A binder for this site on a metal dependent phosphohydrolase from a mine drainage metagenome faced a mixed chemical problem: covering a largely helical surface where aliphatic and aromatic side chains lie beside charged ones, which are costly to strip of water. Every structure and binding outcome reported here came from computation, and none was measured.

Target sequence: MQTHSVRGAEIALAYKHLAYRHDVALAIRHHHEHYDGTGYPDGLRGKAIPLCSRLISVVDSYDAMTTRRPYKASRSHHETMSVLASERGTKHDPEILDVFLSLASQWR

Starting binder sequence: QRLYELLLEDIFYRLIRIEKEGPSQSEVIRRLRREQRREGLSEEERRAYRVLIRSAELYFSYRRARRRRQ

Co-folded model of the target and the binder:
Amino acid sequence: MQTHSVRGAEIALAYKHLAYRHDVALAIRHHHEHYDGTGYPDGLRGKAIPLCSRLISVVDSYDAMTTRRPYKASRSHHETMSVLASERGTKHDPEILDVFLSLASQWR
Amino acid sequence: QRLYELLLEDIFYRLIRIEKEGPSQSEVIRRLRREQRREGLSEEERRAYRVLIRSAELYFSYRRARRRRQ
């Protein structure tokens, strides 16, 4: 009872974990792509960029600009939101960015 | 740099898995915030948690906005 059914469940769980890790790895790999196709590593454009990559790209950019770093002055929330808005449809997915601009007003 | 990206992958994997297993959106966020507040985290770990928590909030808001357009 315990050998084959337990092993089958373990194999199925391992396969499920590999599929999730692959999706996460792709999301991280492509979060530097730009919506207009000018990013890296593959130059993906528009919705060819994984959804999670497009989400993380906006948040990572905001965090990178607003977080104090040893060798770089941070930008204010307002300055950061202006930069992101100027990148609408170029660096960032316009639908995701519009939602972000509404949501991030709470993050100050 | 590479450590930050590996942390994003690990924590993001847990976020996706949690959502697929059925907890509410608020439970996912609350759990990640609890993990973020643990002592002993490196600065890169704290950044990874912060980015993923905010990305989860953005994802949930984005899904709500798309549903309302239907």

The 70-residue minibinder, the first running best, met the target through helices 1 and 3. Helix 1 lay along target Tyr20, Val24 and Ile28, while helix 3 ran from target Asp60 and Asp63 toward Leu51 and Ile96. Below, residues belong to the binder unless assigned to the target.

With Glu9→Lys in place, the binder was predicted to roughly match the running best. On helix 1, Glu9 had rested against target Val24, Ala25 and Ile28, whereas lysine kept only the last of these. Tolerance of the reversal suggested that charge mattered little here. The substitution was not retained.

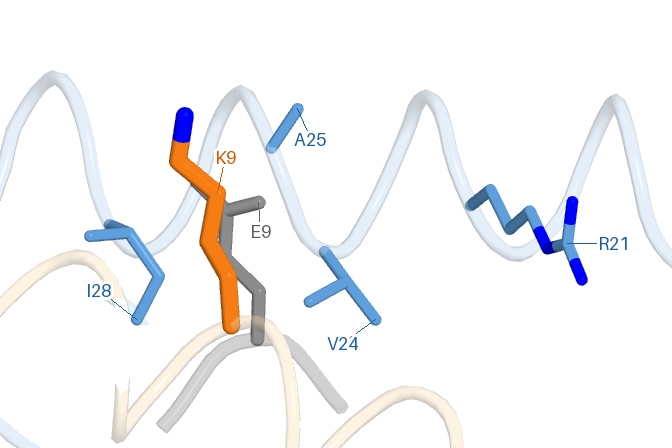
Glu9→Lys beside target Val24, Ala25 and Ile28, with the old side chain gray, the new one orange and target residues blue. The close-ups each come from a single predicted structure, whose polar contacts are dashed; the text follows the consensus of the predictions, so the two can differ.

Under Glu9→Gln + Glu57→Asp + Leu58→Tyr, predicted affinity fell sharply. Leu58 on helix 3 had nestled among target Leu55, Val99, Phe100 and Leu103, while Glu57 only grazed target Leu103 and Trp107. The candidate could not be placed reliably. Tyrosine may have been too bulky or polar for that patch, but its effect was not isolated.

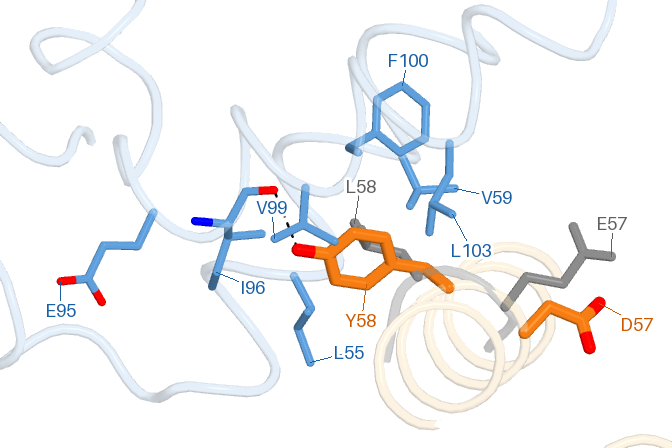
Leu58→Tyr + Glu57→Asp with target Leu55, Val99, Phe100 and Leu103.

When Glu9→Gly + Leu58→Ala + Ser61→Pro was introduced, the modelled complex was far weaker. No dependable binding geometry emerged. Alanine would remove most of Leu58's nonpolar surface, and although Ser61 had only brushed target Val99 and Leu103, proline there could disrupt helix 3. Glycine could likewise loosen helix 1.

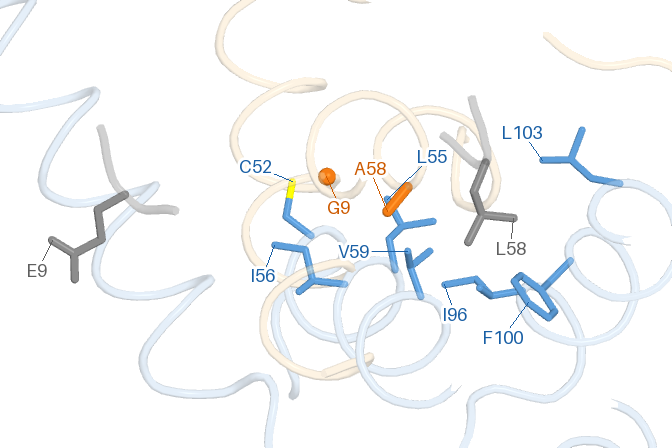
Leu58→Ala + Glu9→Gly, overlaid on the earlier pose, with target Leu55, Ile56, Phe100 and Leu103.

The computed binding call for Leu58→Glu was a large loss. This substitution alone left the binder without a credible position on the target. Leucine's neighbors had all been hydrophobic, so a carboxylate in its place would probably shed water without finding a compensating partner.

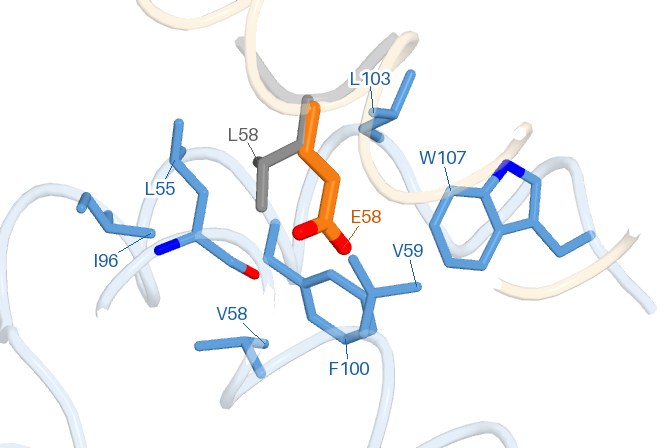
Leu58→Glu, overlaid on the earlier pose, among target Leu55, Val59, Phe100 and Leu103.

The Leu58→His variant's affinity was estimated to be far lower than that of the running best. Again, the new contacts could not be established. Because histidine is mostly neutral, negative charge could not be the whole problem at this position; the patch appeared to prefer a nonpolar side chain of leucine's shape.

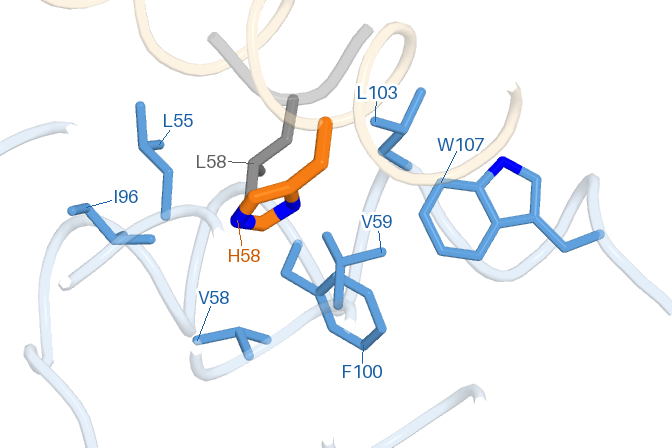
Leu58→His, overlaid on the earlier pose, among target Leu55, Val59, Phe100 and Leu103.

Due to Arg47→Lys + Val51→Thr + Arg54→Phe, the predicted interaction was severely undermined. On helix 3, Arg47 had formed salt bridges with target Asp60 and Asp63, and Val51 had pressed against target Val59 and Asp63; their replacements made only glancing contact. Phe54 still lay against target Val59 and Trp107 but lacked arginine's bridge to target Asp63. Arg50 also lost its hydrogen bond to target Thr67. The breakdown of this polar network plausibly contributed.

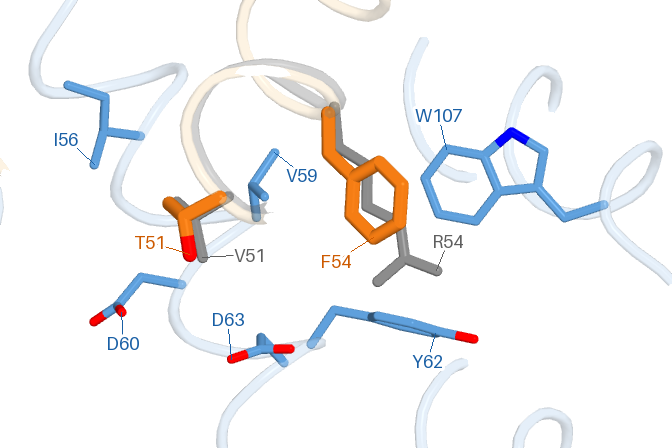
Arg54→Phe + Val51→Thr near target Val59, Asp60, Asp63 and Trp107.

With Phe12→Leu + Lys20→Ile + Tyr62→Gln in place, the binder was predicted to underperform the running best by a wide margin. Phe12 had covered target Val24, Ala27, Cys52 and Ile56; Lys20 had met target Tyr20; and Tyr62 had leaned on target Leu51 and Ile96. Losing both aromatic rings was a possible cause, although no trustworthy arrangement was available to inspect.

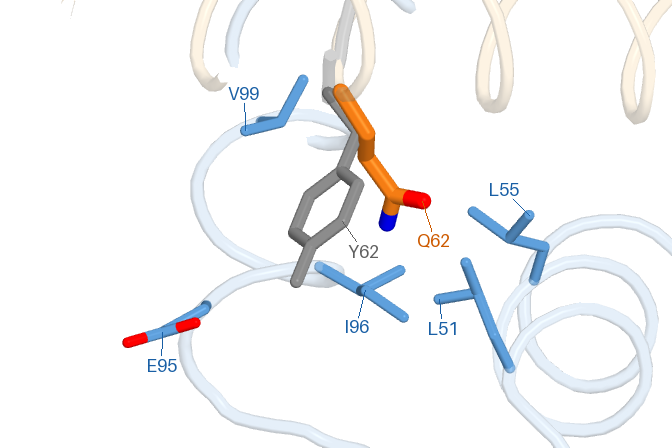
Tyr62→Gln, overlaid on the earlier pose, near target Leu51 and Ile96.

Under Leu58→Lys + Tyr62→Arg + Arg66→Lys, computed affinity dropped steeply. Two hydrophobic contacts on helix 3 were exchanged for positive charges, and Arg66, which had paired with target Glu95, was shortened. The candidate's placement was uncertain, but the result agreed with the apparent need for a nonpolar residue at 58.

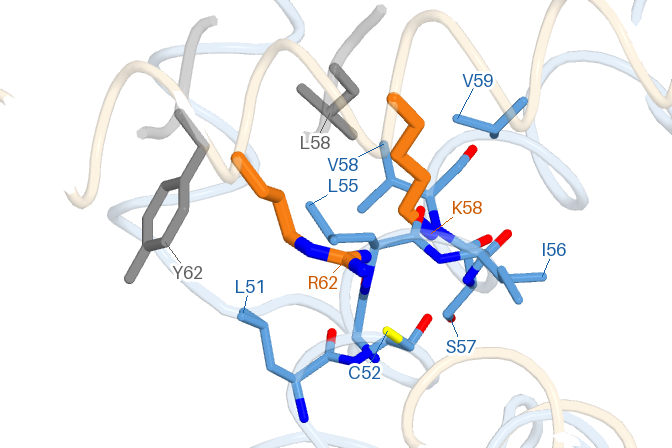
Leu58→Lys + Tyr62→Arg, overlaid on the earlier pose, with target Leu51, Leu55 and Val59.

When Lys20→Arg + Glu57→Gln + Arg63→Glu was introduced, the modelled complex was tighter. Arg20 lay against target Tyr20 as lysine had, Gln57 still skimmed target Leu103 and Trp107, and position 63 had no lasting contact before or after. Elsewhere, Leu52 reached target Ile56, while Arg66 lost both its unfavorable proximity to target Lys47 and its salt bridge to target Glu95. These mixed changes did not clearly explain the gain. All three substitutions entered the running best.

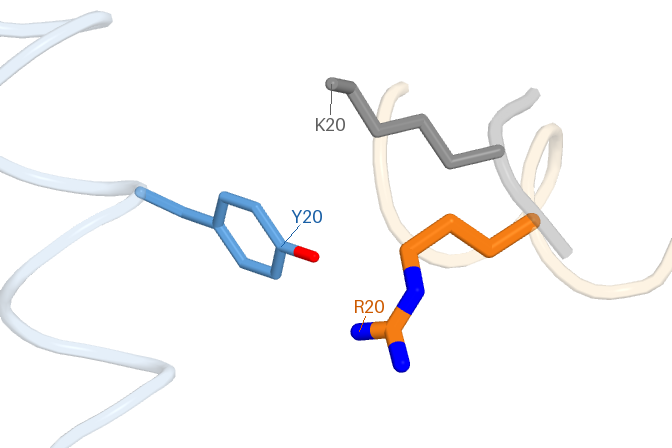
Lys20→Arg beside target Tyr20.

The computed binding call for Glu5→Val + Arg47→Phe + Tyr59→Val was a heavy loss. Phe47 rested on target Asp63 and Thr67 but could not replace arginine's salt bridges. Val5 gave up glutamate's packing against target Ile28 and His31, and Val59 scarcely reached target Leu55, where tyrosine had covered both it and target Leu51. The binder also shifted. Lost charge pairing and lost packing may both have mattered.

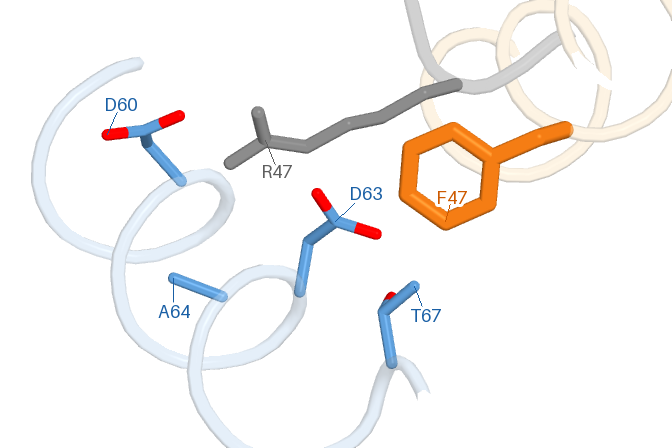
Arg47→Phe near target Asp60, Asp63 and Thr67.

The Arg54→Phe variant's affinity was estimated to be lower than that of the running best. Now tested alone, phenylalanine preserved contact with target Val59 and Trp107 but forfeited the salt bridge to target Asp63. Leu52 also parted from target Ile56, and Leu58 from target Leu103. Arginine probably suited this position because its aliphatic stem could pack while its tip paired with the carboxylate.

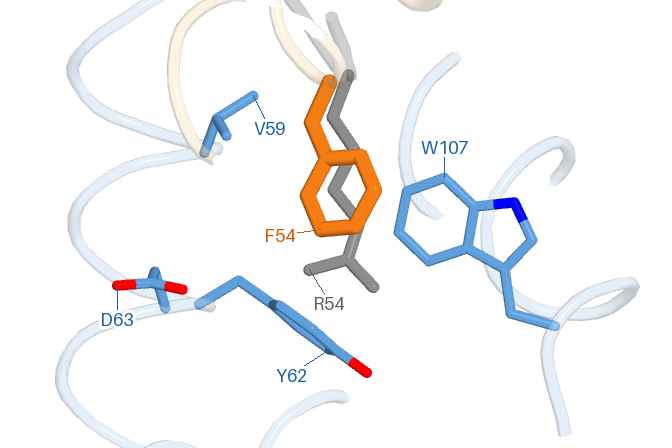
Arg54→Phe with target Val59, Asp63 and Trp107.

Due to Glu19→Gln, the predicted interaction was reinforced. Glu19 on helix 1 had made no persistent contact, and glutamine only brushed target Leu51 and Cys52. The binder shifted, however, bringing Phe12 against target Ile28, His31 and Ser53, while Glu5 and Leu8 moved off target Ile28. Removing a charge near a nonpolar surface may have let the helix settle differently. This candidate became the running best.

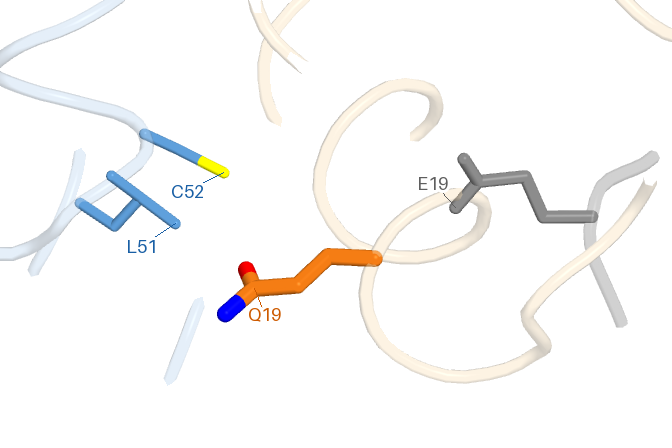
Glu19→Gln near target Leu51 and Cys52, with the old binder overlaid on the new pose.

With Glu9→Gly in place, the binder was predicted to underperform the running best. Glu9 had lain against target Ile28, which glycine hardly reached, and Phe12 lost its newly acquired contacts. Since lysine had been tolerated in the starting design, position 9 seemed to need a side chain for packing or helix stability more than a particular charge.

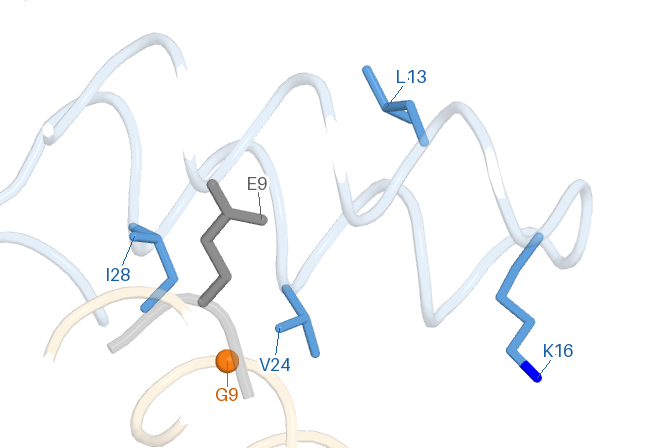
Glu9→Gly near target Val24 and Ile28.

Under Leu6→Ile + Glu9→Gly + Tyr62→Arg, expected affinity went far down. Leu6 had made no stable contact, and the candidate yielded no reliable complex. The loss exceeded that of glycine alone, possibly because arginine replaced an aromatic ring against target Leu51 and Ile96, though a contribution from Ile6 could not be excluded.

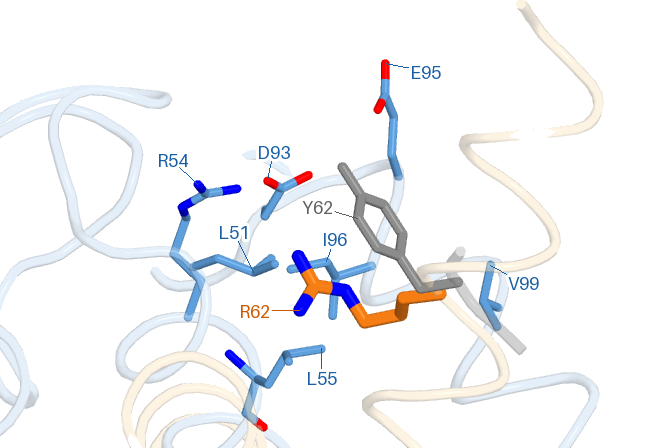
Tyr62→Arg, overlaid on the earlier pose, near target Leu51, Glu95 and Ile96.

When Ile16→Thr + Glu21→Met + Arg47→Asp was introduced, the modelled complex was weaker. Ile16 had spanned target Tyr20, Asp23, Val24 and Cys52, but threonine kept only the first. Met21 lacked glutamate's hydrogen bond to target Tyr20. Asp47 lost the bridges to target Asp60 and Asp63, which would be expected to repel it. Any of these losses could have contributed.

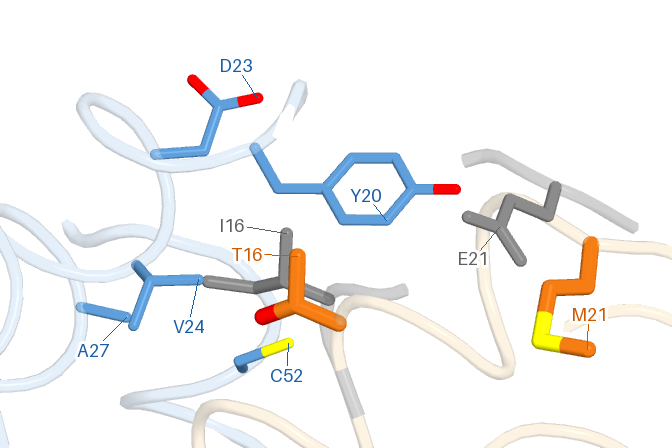
Ile16→Thr + Glu21→Met with target Tyr20, Asp23, Val24 and Cys52.

The computed binding call for Asp10→Asn + Tyr13→Ser + Glu21→Met was a large loss. Position 10 had no sustained contact in either form. Ser13 retained only a trace of tyrosine's contact with target Val24, and Met21 disengaged from target Tyr20. The binder moved, drawing Phe12 off target Ile28, His31 and Ser53, which suggested that helix 1 had lost support.

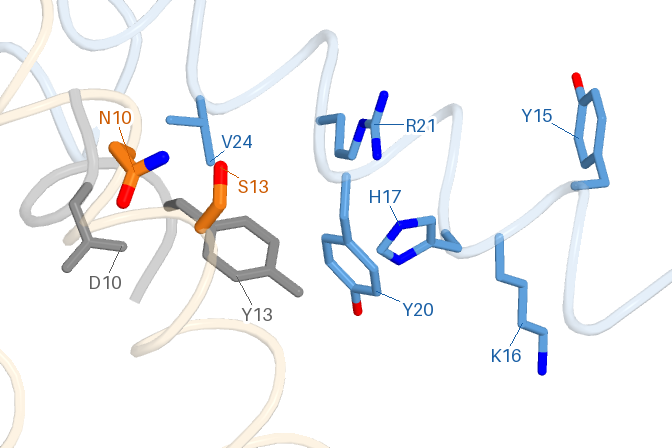
Tyr13→Ser + Asp10→Asn near target His17, Tyr20, Arg21 and Val24.

The best design overall carried Glu19→Gln + Lys20→Arg + Glu57→Gln + Arg63→Glu. It was predicted to bind far better than the starting design, through a confidently modelled interface.

Final binder sequence: QRLYELLLEDIFYRLIRIQREGPSQSEVIRRLRREQRREGLSEEERRAYRVLIRSAQLYFSYERARRRRQ

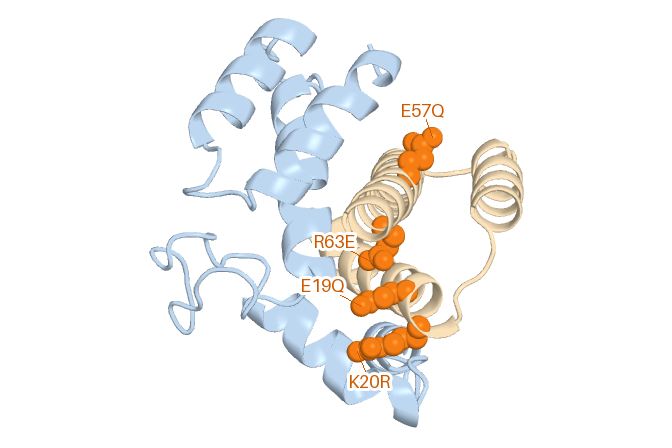
The whole final complex, with the target pale blue, the binder pale orange and side chains that differ from the start as orange spheres.

On helix 3, the predictions favored leucine at 58 for the hydrophobic patch around target Leu55 and Phe100, and arginine at 54 for combined packing and pairing with target Asp63. Single substitutions supported both. Evidence for Arg47 against the target's aspartates, and for packing by Val51, Tyr59 and Tyr62, came only from contacts and combined substitutions. Arg50 also bridged to target Asp63 but was never varied.

On helix 1, the predictions favored neutral glutamine over glutamate at 19 and a substantial side chain at 9. Less directly, they supported bulky hydrophobic groups at 12, 13 and 16, with Arg20 pairing with target Asp23 and Glu21 hydrogen bonding to target Tyr20. The changes to avoid were polar or charged residues at 58, glycine at 9, and removal of the arginines facing target Asp60 and Asp63.